The target was a DUF4258 domain-containing protein from the DPANN group.

Target sequence: MDLEKLKKRLSAYKKEDIIFTTHTKIRALARNMNLEEVRNNIINPEKLVFYREQKAENVDEEKYECYFAYSENHCHEYVLVLNRKIIIVTIIDINRNWQKIIQGLKK

Starting binder: GYAMVPSKEAFIEDLEELYRWAVRNNPRSARIVAAIIRLLRSVEGKREVRRAIREGQRIVRVLVGRALQ

Here is the predicted structure of the unmutated complex.
């Protein structure tokens, strides 16, 4: 699946379809990340620049490690589980050159 | 799946991060989080551990929900 197909799929969800795990909520508090901003980035995914599929726990789920770029040295990484709803299993605020990180993942 | 019932170890890691935040931002919550960590470390048995995790998650959802506003 290419990047534009994933963007289309994400934009078909509504804000109320975005569910945060307790882990993600704790990280948002500890790292001063705004969960409404995360919701917006997912359903309006203009900033999505790269993703990597991961193995989901259930056959009816798809799991993606997604990178949303703000600038050369700033991006958000979200791990999404897609089904009827989207579960955000973790979030990471990356404050350094993320392009090198992504280059390492493309191997 | 992913959000429902974490392992004891995964939940304690989250609680430790929450504790570090709470010490600086909400000391009353920090005491509650510390008590949950102590309970989780002391319980034995699959059923007792699962019950402790569920109860801890319930309390933490309230604390975190209030903090996130």
């Amino acid at each position: 699946m290419d990047l534009e197909k994933l963007k289309k799929r994400l934009s078909a969800y509504k804000k109320e379809d975005i569910i945060f795990t307790t882990h993600t909520k704790i990280r948002a508090l500890a790292r001063n990340m705004n969960l409404e901003e995360v919701r917006n980035n997912i359903i309006n995914p203009e900033k999505l620049v790269f993703y990597r599929e991961q193995k989901a726990e259930n056959v009816d789920e798809e799991k993606y490690e997604c990178y949303f770029a703000y600038s050369e040295n700033h991006c958000h990484e979200y791990v999404l589980v897609l089904n009827r709803k989207i579960i955000i299993v973790t979030i990471i605020d990356i404050n350094r050159n993320w392009q090198k990180i992504i280059q390492g993942l493309k191997k | 799946g992913y959000a429902m019932v974490p392992s004891k170890e995964a939940f304690i890691e989250d609680l430790e991060e929450l504790y570090r935040w709470a010490v600086r931002n909400n000391p009353r919550s920090a005491r509650i989080v510390a008590a949950i960590i102590r309970l989780l470390r002391s319980v034995e048995g699959k059923r007792e551990v699962r019950r402790a995790i569920r109860e801890g998650q319930r309390i933490v959802r309230v604390l975190v929900g209030r903090a996130l506003q």

All structures and binding outcomes here were predicted from modeled interfaces, and none was measured.

The first variant changed L to D at position 18, in the binder's first helix, where leucine had rested against target I26. Predicted binding was much weaker. No reliable bound arrangement emerged, probably because a short, charged side chain was a poor partner for the hydrophobic isoleucine.

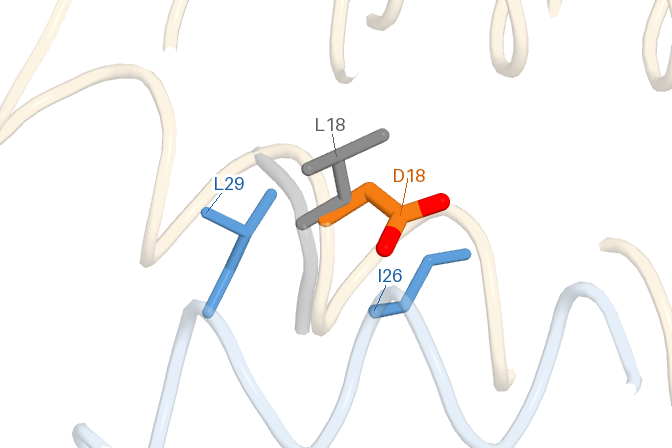
L to D at position 18, overlaid on the earlier pose near target I26 and L29, with the old side chain gray, the new one orange and target residues blue. In every panel, a dashed line is a polar contact in that particular model; only those that persist from model to model count as bonds in the text.

Next came A to D at position 3, a binder loop site with no consistent target contact. This variant outperformed the start in silico and became the running best. The aspartate only grazed target E57, so its contacts did not explain the gain.

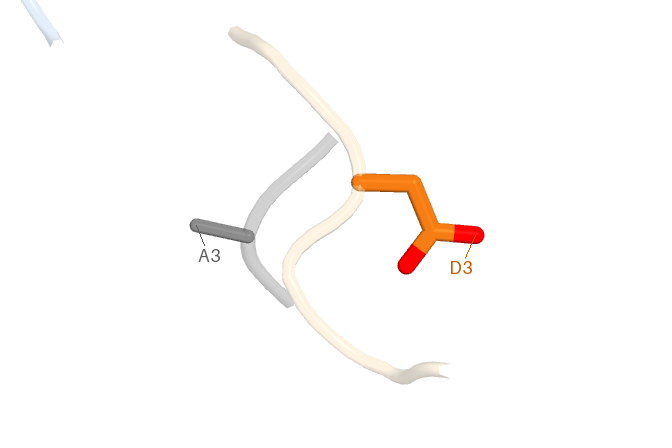
A to D at position 3, with the old binder overlaid on the new pose and no target residue near enough to draw.

L to R at position 18 again replaced the leucine beside target I26. The variant was predicted to bind far more weakly, and it could not be placed with confidence. Since both charges fared badly here, the likely problem was losing a nonpolar partner for I26.

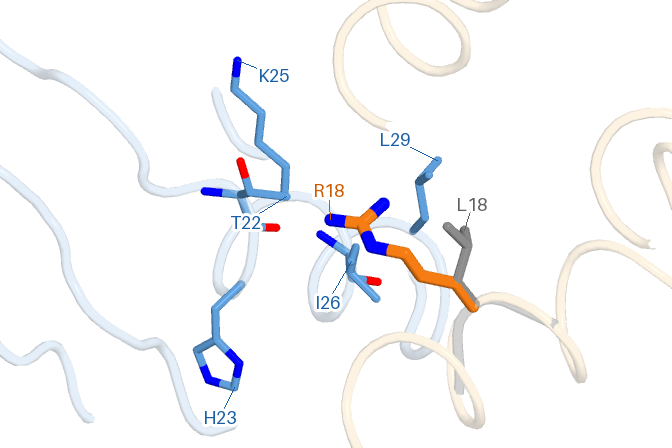
L to R at position 18, overlaid on the earlier pose near target T22, H23, K25, I26 and L29.

One variant paired S to M at position 29, in the second helix, with G to D at position 65, in the third. Neither old residue had steadily touched the target. Predicted binding improved, and both mutations were carried forward. Binder M29 made no lasting contact, while D65 formed a salt bridge with target K25. That bridge plausibly outweighed binder R61 coming near the same positive lysine, although neither mutation was tested alone.

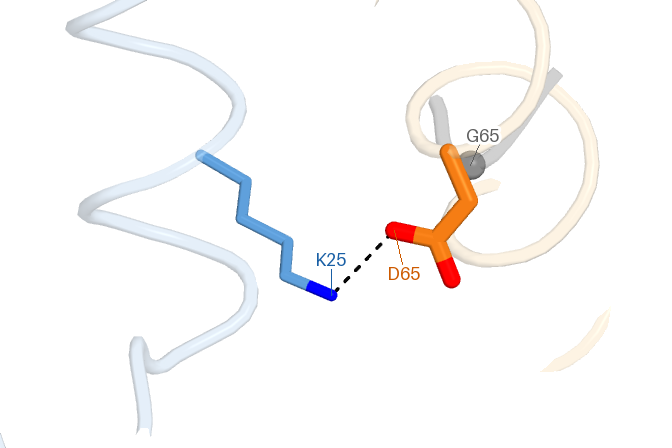
G to D at position 65, beside target K25.

E to F at position 17 came with L to F at position 68. The first-helix glutamate had touched target A30 and formed a salt bridge with R31, while the third-helix leucine had lain against target K25 and L29. The pair underperformed the running best in silico. Binder F17 met target R27 and A30, F68 reached target K25, A28, L29 and L35, and binder E13 and D14 gained salt bridges to target R27. Losing the R31 bridge may have cost more than all this returned, but either mutation could have been responsible.

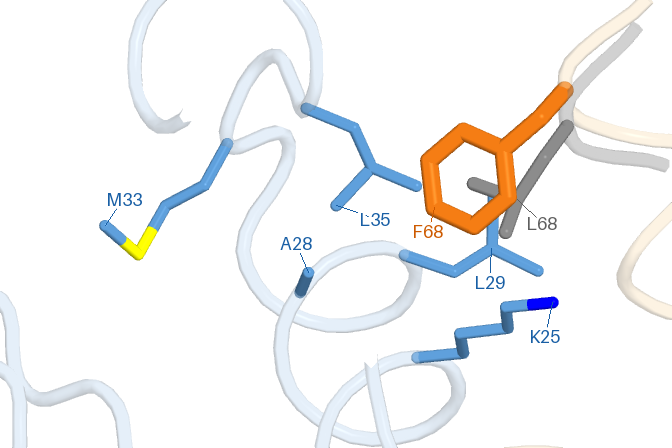
L to F at position 68, among target K25, A28, L29, M33 and L35.

In the third helix, V to L at position 60 was combined with D to E at position 65. The valine had contacted target I26, and the aspartate had paired with target K25. Predicted binding was greatly reduced. Binder E65 kept the salt bridge, but L60 hardly reached target I26, and binder R61 lost a hydrogen bond to target T22. One or both longer side chains may have disturbed the seating of this helix.

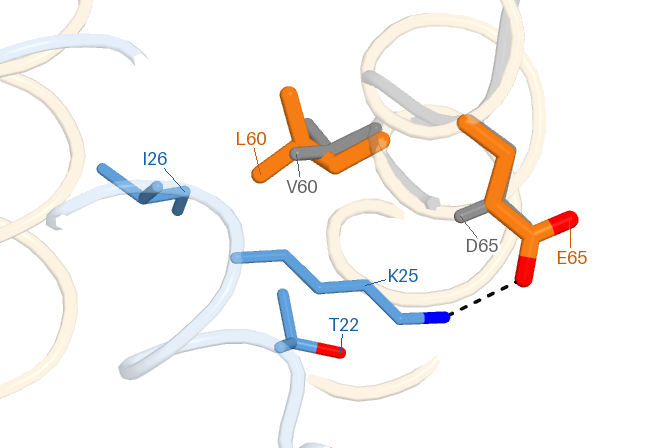
V to L at position 60 and D to E at position 65, with target T22, K25 and I26.

Another variant joined D to E at position 3 with D to L at position 14. In the running best, binder D3 now hydrogen-bonded to target T22, and D14, in the first helix, touched and hydrogen-bonded to target H23. This variant underperformed by a wide margin in silico. Binder E3 still bonded to T22, though R61 no longer did. Binder L14 lay against target H23, I26 and R27, but its side chain could not hydrogen-bond, a plausible cause that the double mutation did not isolate.

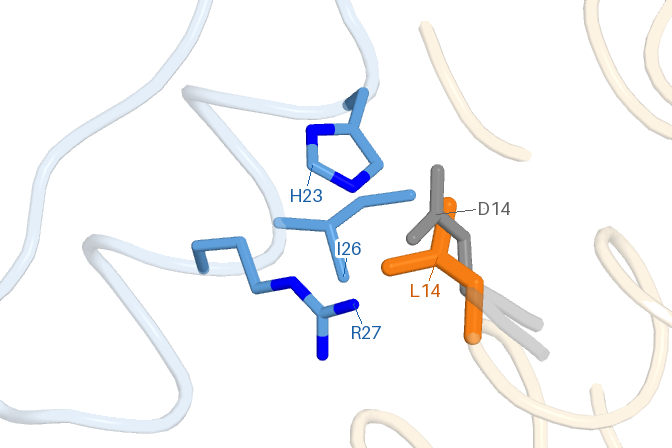
D to L at position 14, with target H23, I26 and R27.

D to Y at position 14 changed only the hydrogen-bond partner of target H23. Much weaker predicted binding followed. The tyrosine touched H23 without bonding to it, and binder V60 lost contact with target I26. This suggested that the site needed aspartate's short polar interaction more than added bulk.

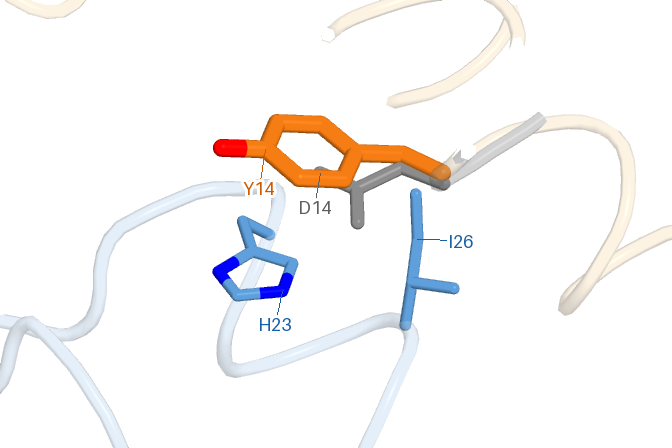
D to Y at position 14, with target H23 and I26.

V to Y at position 5 altered a loop residue that had made no regular contact with the target. The variant was predicted to bind more tightly and became the running best. The tyrosine settled against target T22 and hydrogen-bonded to the backbone of H23. Further hydrogen bonds appeared from binder Y2 to target E61, from binder D3 to the target T22 backbone, and from binder Q57 to T22. The larger side chain probably spanned a gap and steadied its neighbors.

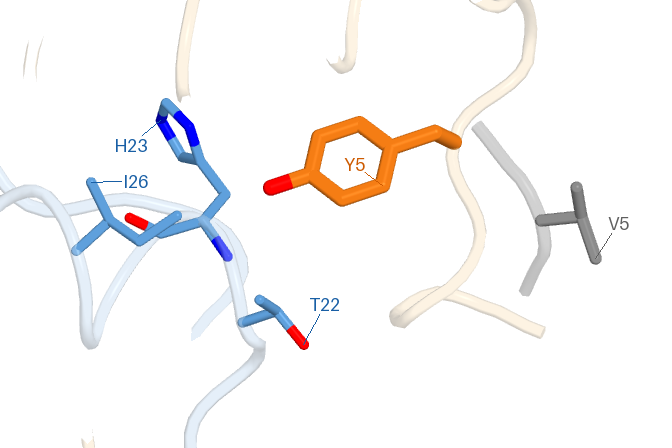
V to Y at position 5, with target T22, H23 and I26.

D to H at position 14 and E to Q at position 17 replaced the acids that had engaged target H23 and, at position 17, A30 and R31. Predicted binding fell sharply. No dependable pose remained to inspect, but the result fitted a need for at least one of these carboxylates.

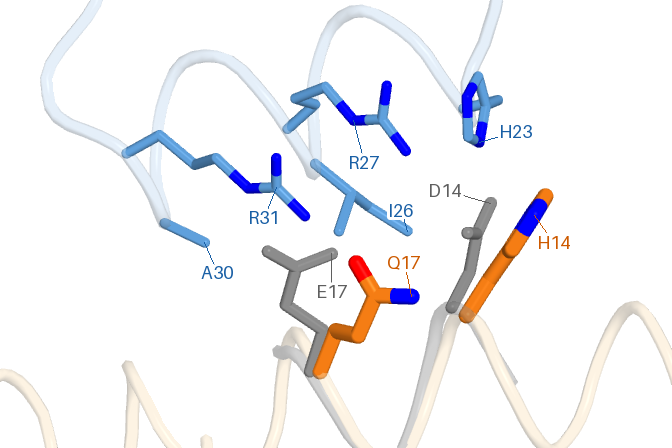
D to H at position 14 and E to Q at position 17, overlaid on the earlier pose near target H23, I26, R27, A30 and R31.

Q to N at position 57 shortened a third-helix residue that had touched and hydrogen-bonded to target T22. Predicted binding was essentially unchanged, and the glutamine stayed. Asparagine preserved both interactions, so either amide seemed able to reach.

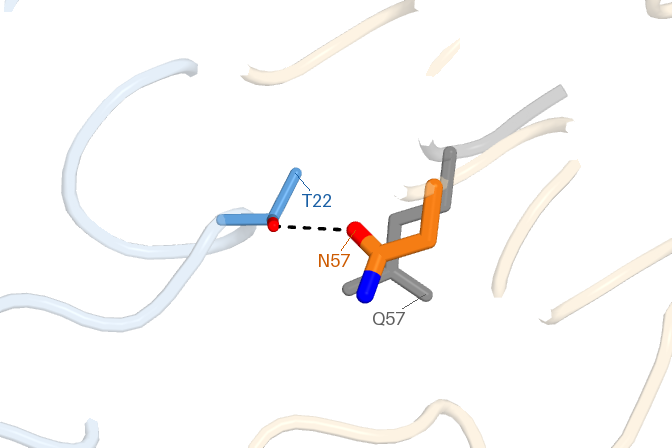
Q to N at position 57, beside target T22.

D to N at position 3 neutralized a residue that had nestled against target T21 and T22, with two hydrogen bonds to T22. The variant performed about equally in silico and was not kept. Asparagine lost some packing but retained both bonds, suggesting that hydrogen bonding mattered more here than charge.

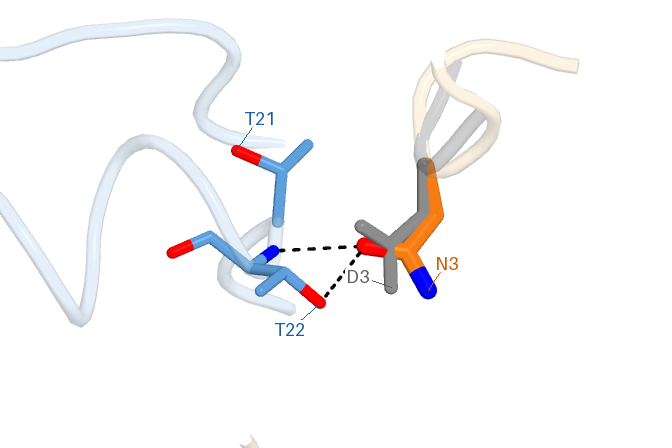
D to N at position 3, with target T21 and T22.

Y to N at position 2 replaced a loop tyrosine that had contacted target E57, E61, V81, I87 and V89 and hydrogen-bonded to E61. Predicted binding held about level, and the running best stood. Asparagine kept the E61 bond and the V81 and I87 contacts, which apparently sufficed without the ring.

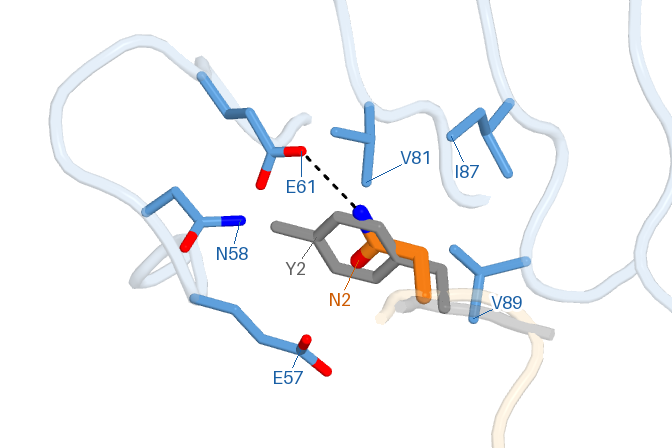
Y to N at position 2, with target E57, N58, E61, V81, I87 and V89.

W to V at position 21 exchanged a first-helix tryptophan that had covered target L29 and A30 and hydrogen-bonded to the L29 backbone. The variant was predicted to bind about as tightly, and the tryptophan was retained. Valine touched only A30, and binder V60 slipped off target I26. The contacts did not explain why these losses cost so little.

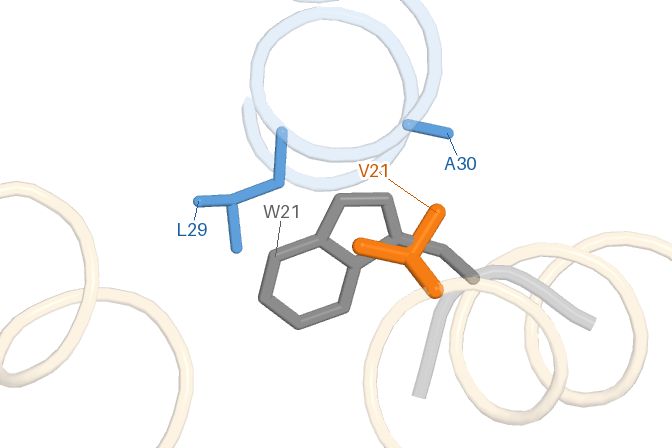
W to V at position 21, with target L29 and A30.

Q to K at position 57 swapped out the glutamine bonded to target T22. There was no appreciable change in predicted binding, and the mutation was not adopted. Lysine merely brushed T22, implying that this particular hydrogen bond was dispensable.

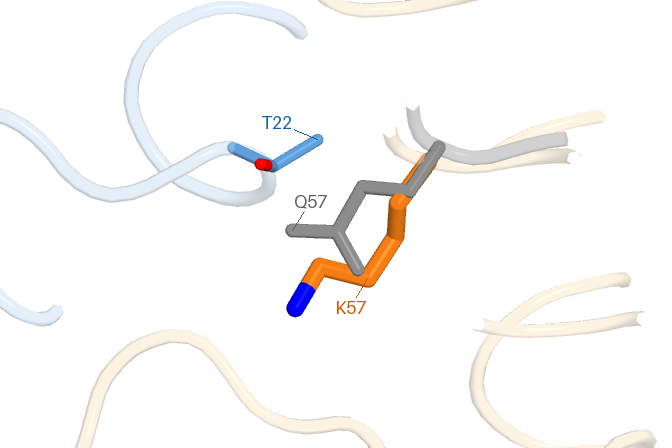
Q to K at position 57, beside target T22.

V to F at position 64 enlarged a third-helix residue that had sat against target K25 and L29. Predicted binding was weaker. The ring also reached target I26, but binder V60 lost that contact, Q57 lost its packing against target T22, and D65 lost its salt bridge to target K25. The extra bulk likely displaced its neighbors.

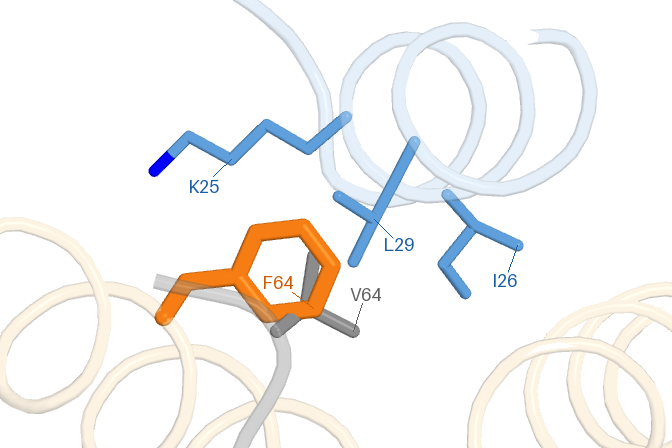
V to F at position 64, with target K25, I26 and L29.

L to W at position 18 was paired with R to K at position 61, in the third helix. The leucine had touched target I26, and the arginine had hydrogen-bonded to target T22. The variant underperformed in silico. Binder W18 contacted target I26 and L29, K61 scarcely met target T22, and binder V64 took over from V60 against I26. Crowding, the lost hydrogen bond or both could have accounted for the drop.

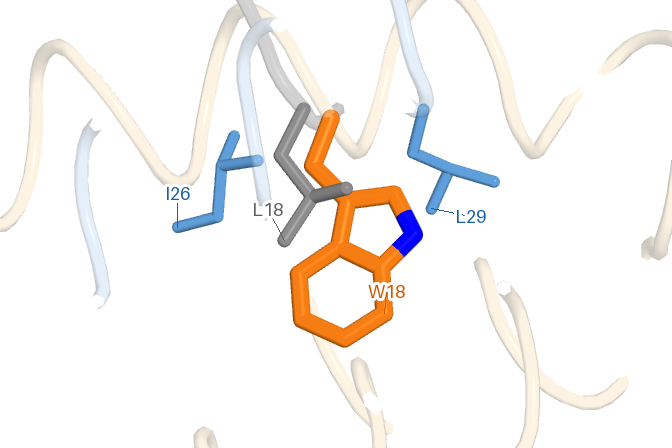
L to W at position 18, with target I26 and L29.

The best design overall carried A to D at position 3, V to Y at position 5, S to M at position 29 and G to D at position 65. Its interface was modeled with confidence, and its predicted binding was much stronger than that of the start.

Final binder: GYDMYPSKEAFIEDLEELYRWAVRNNPRMARIVAAIIRLLRSVEGKREVRRAIREGQRIVRVLVDRALQ

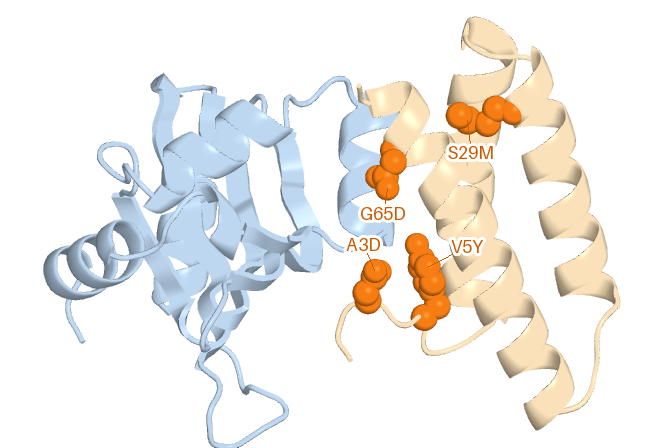
The whole final complex, with the target pale blue, the binder pale orange and side chains that differ from the start as orange spheres.

The predictions favored a binder that met the target helix from T22 to R31 with moderately sized hydrophobic residues bordered by polar ones. Binder L18 and V60 covered target I26, while V64 and L68 lay against target K25 and L29. Around them, the preferred binder residues were aspartate at 14 for target H23, tyrosine at 5 for target T22 and the H23 backbone, and aspartate or asparagine at 3 for T22. Binder E17, R61 and D65 also appeared useful, facing target R31, T22 and K25 respectively, though that evidence came only from paired mutations. Binder positions 2, 21 and 57 tolerated the replacements tried.

The predictions argued against a charge at binder position 18, giving up the hydrogen bond at 14, or an aromatic ring at 64. Variants that enlarged the hydrophobic residues at 18, 60 or 68 alongside a second mutation also had weaker predicted binding, even when they touched more of the target.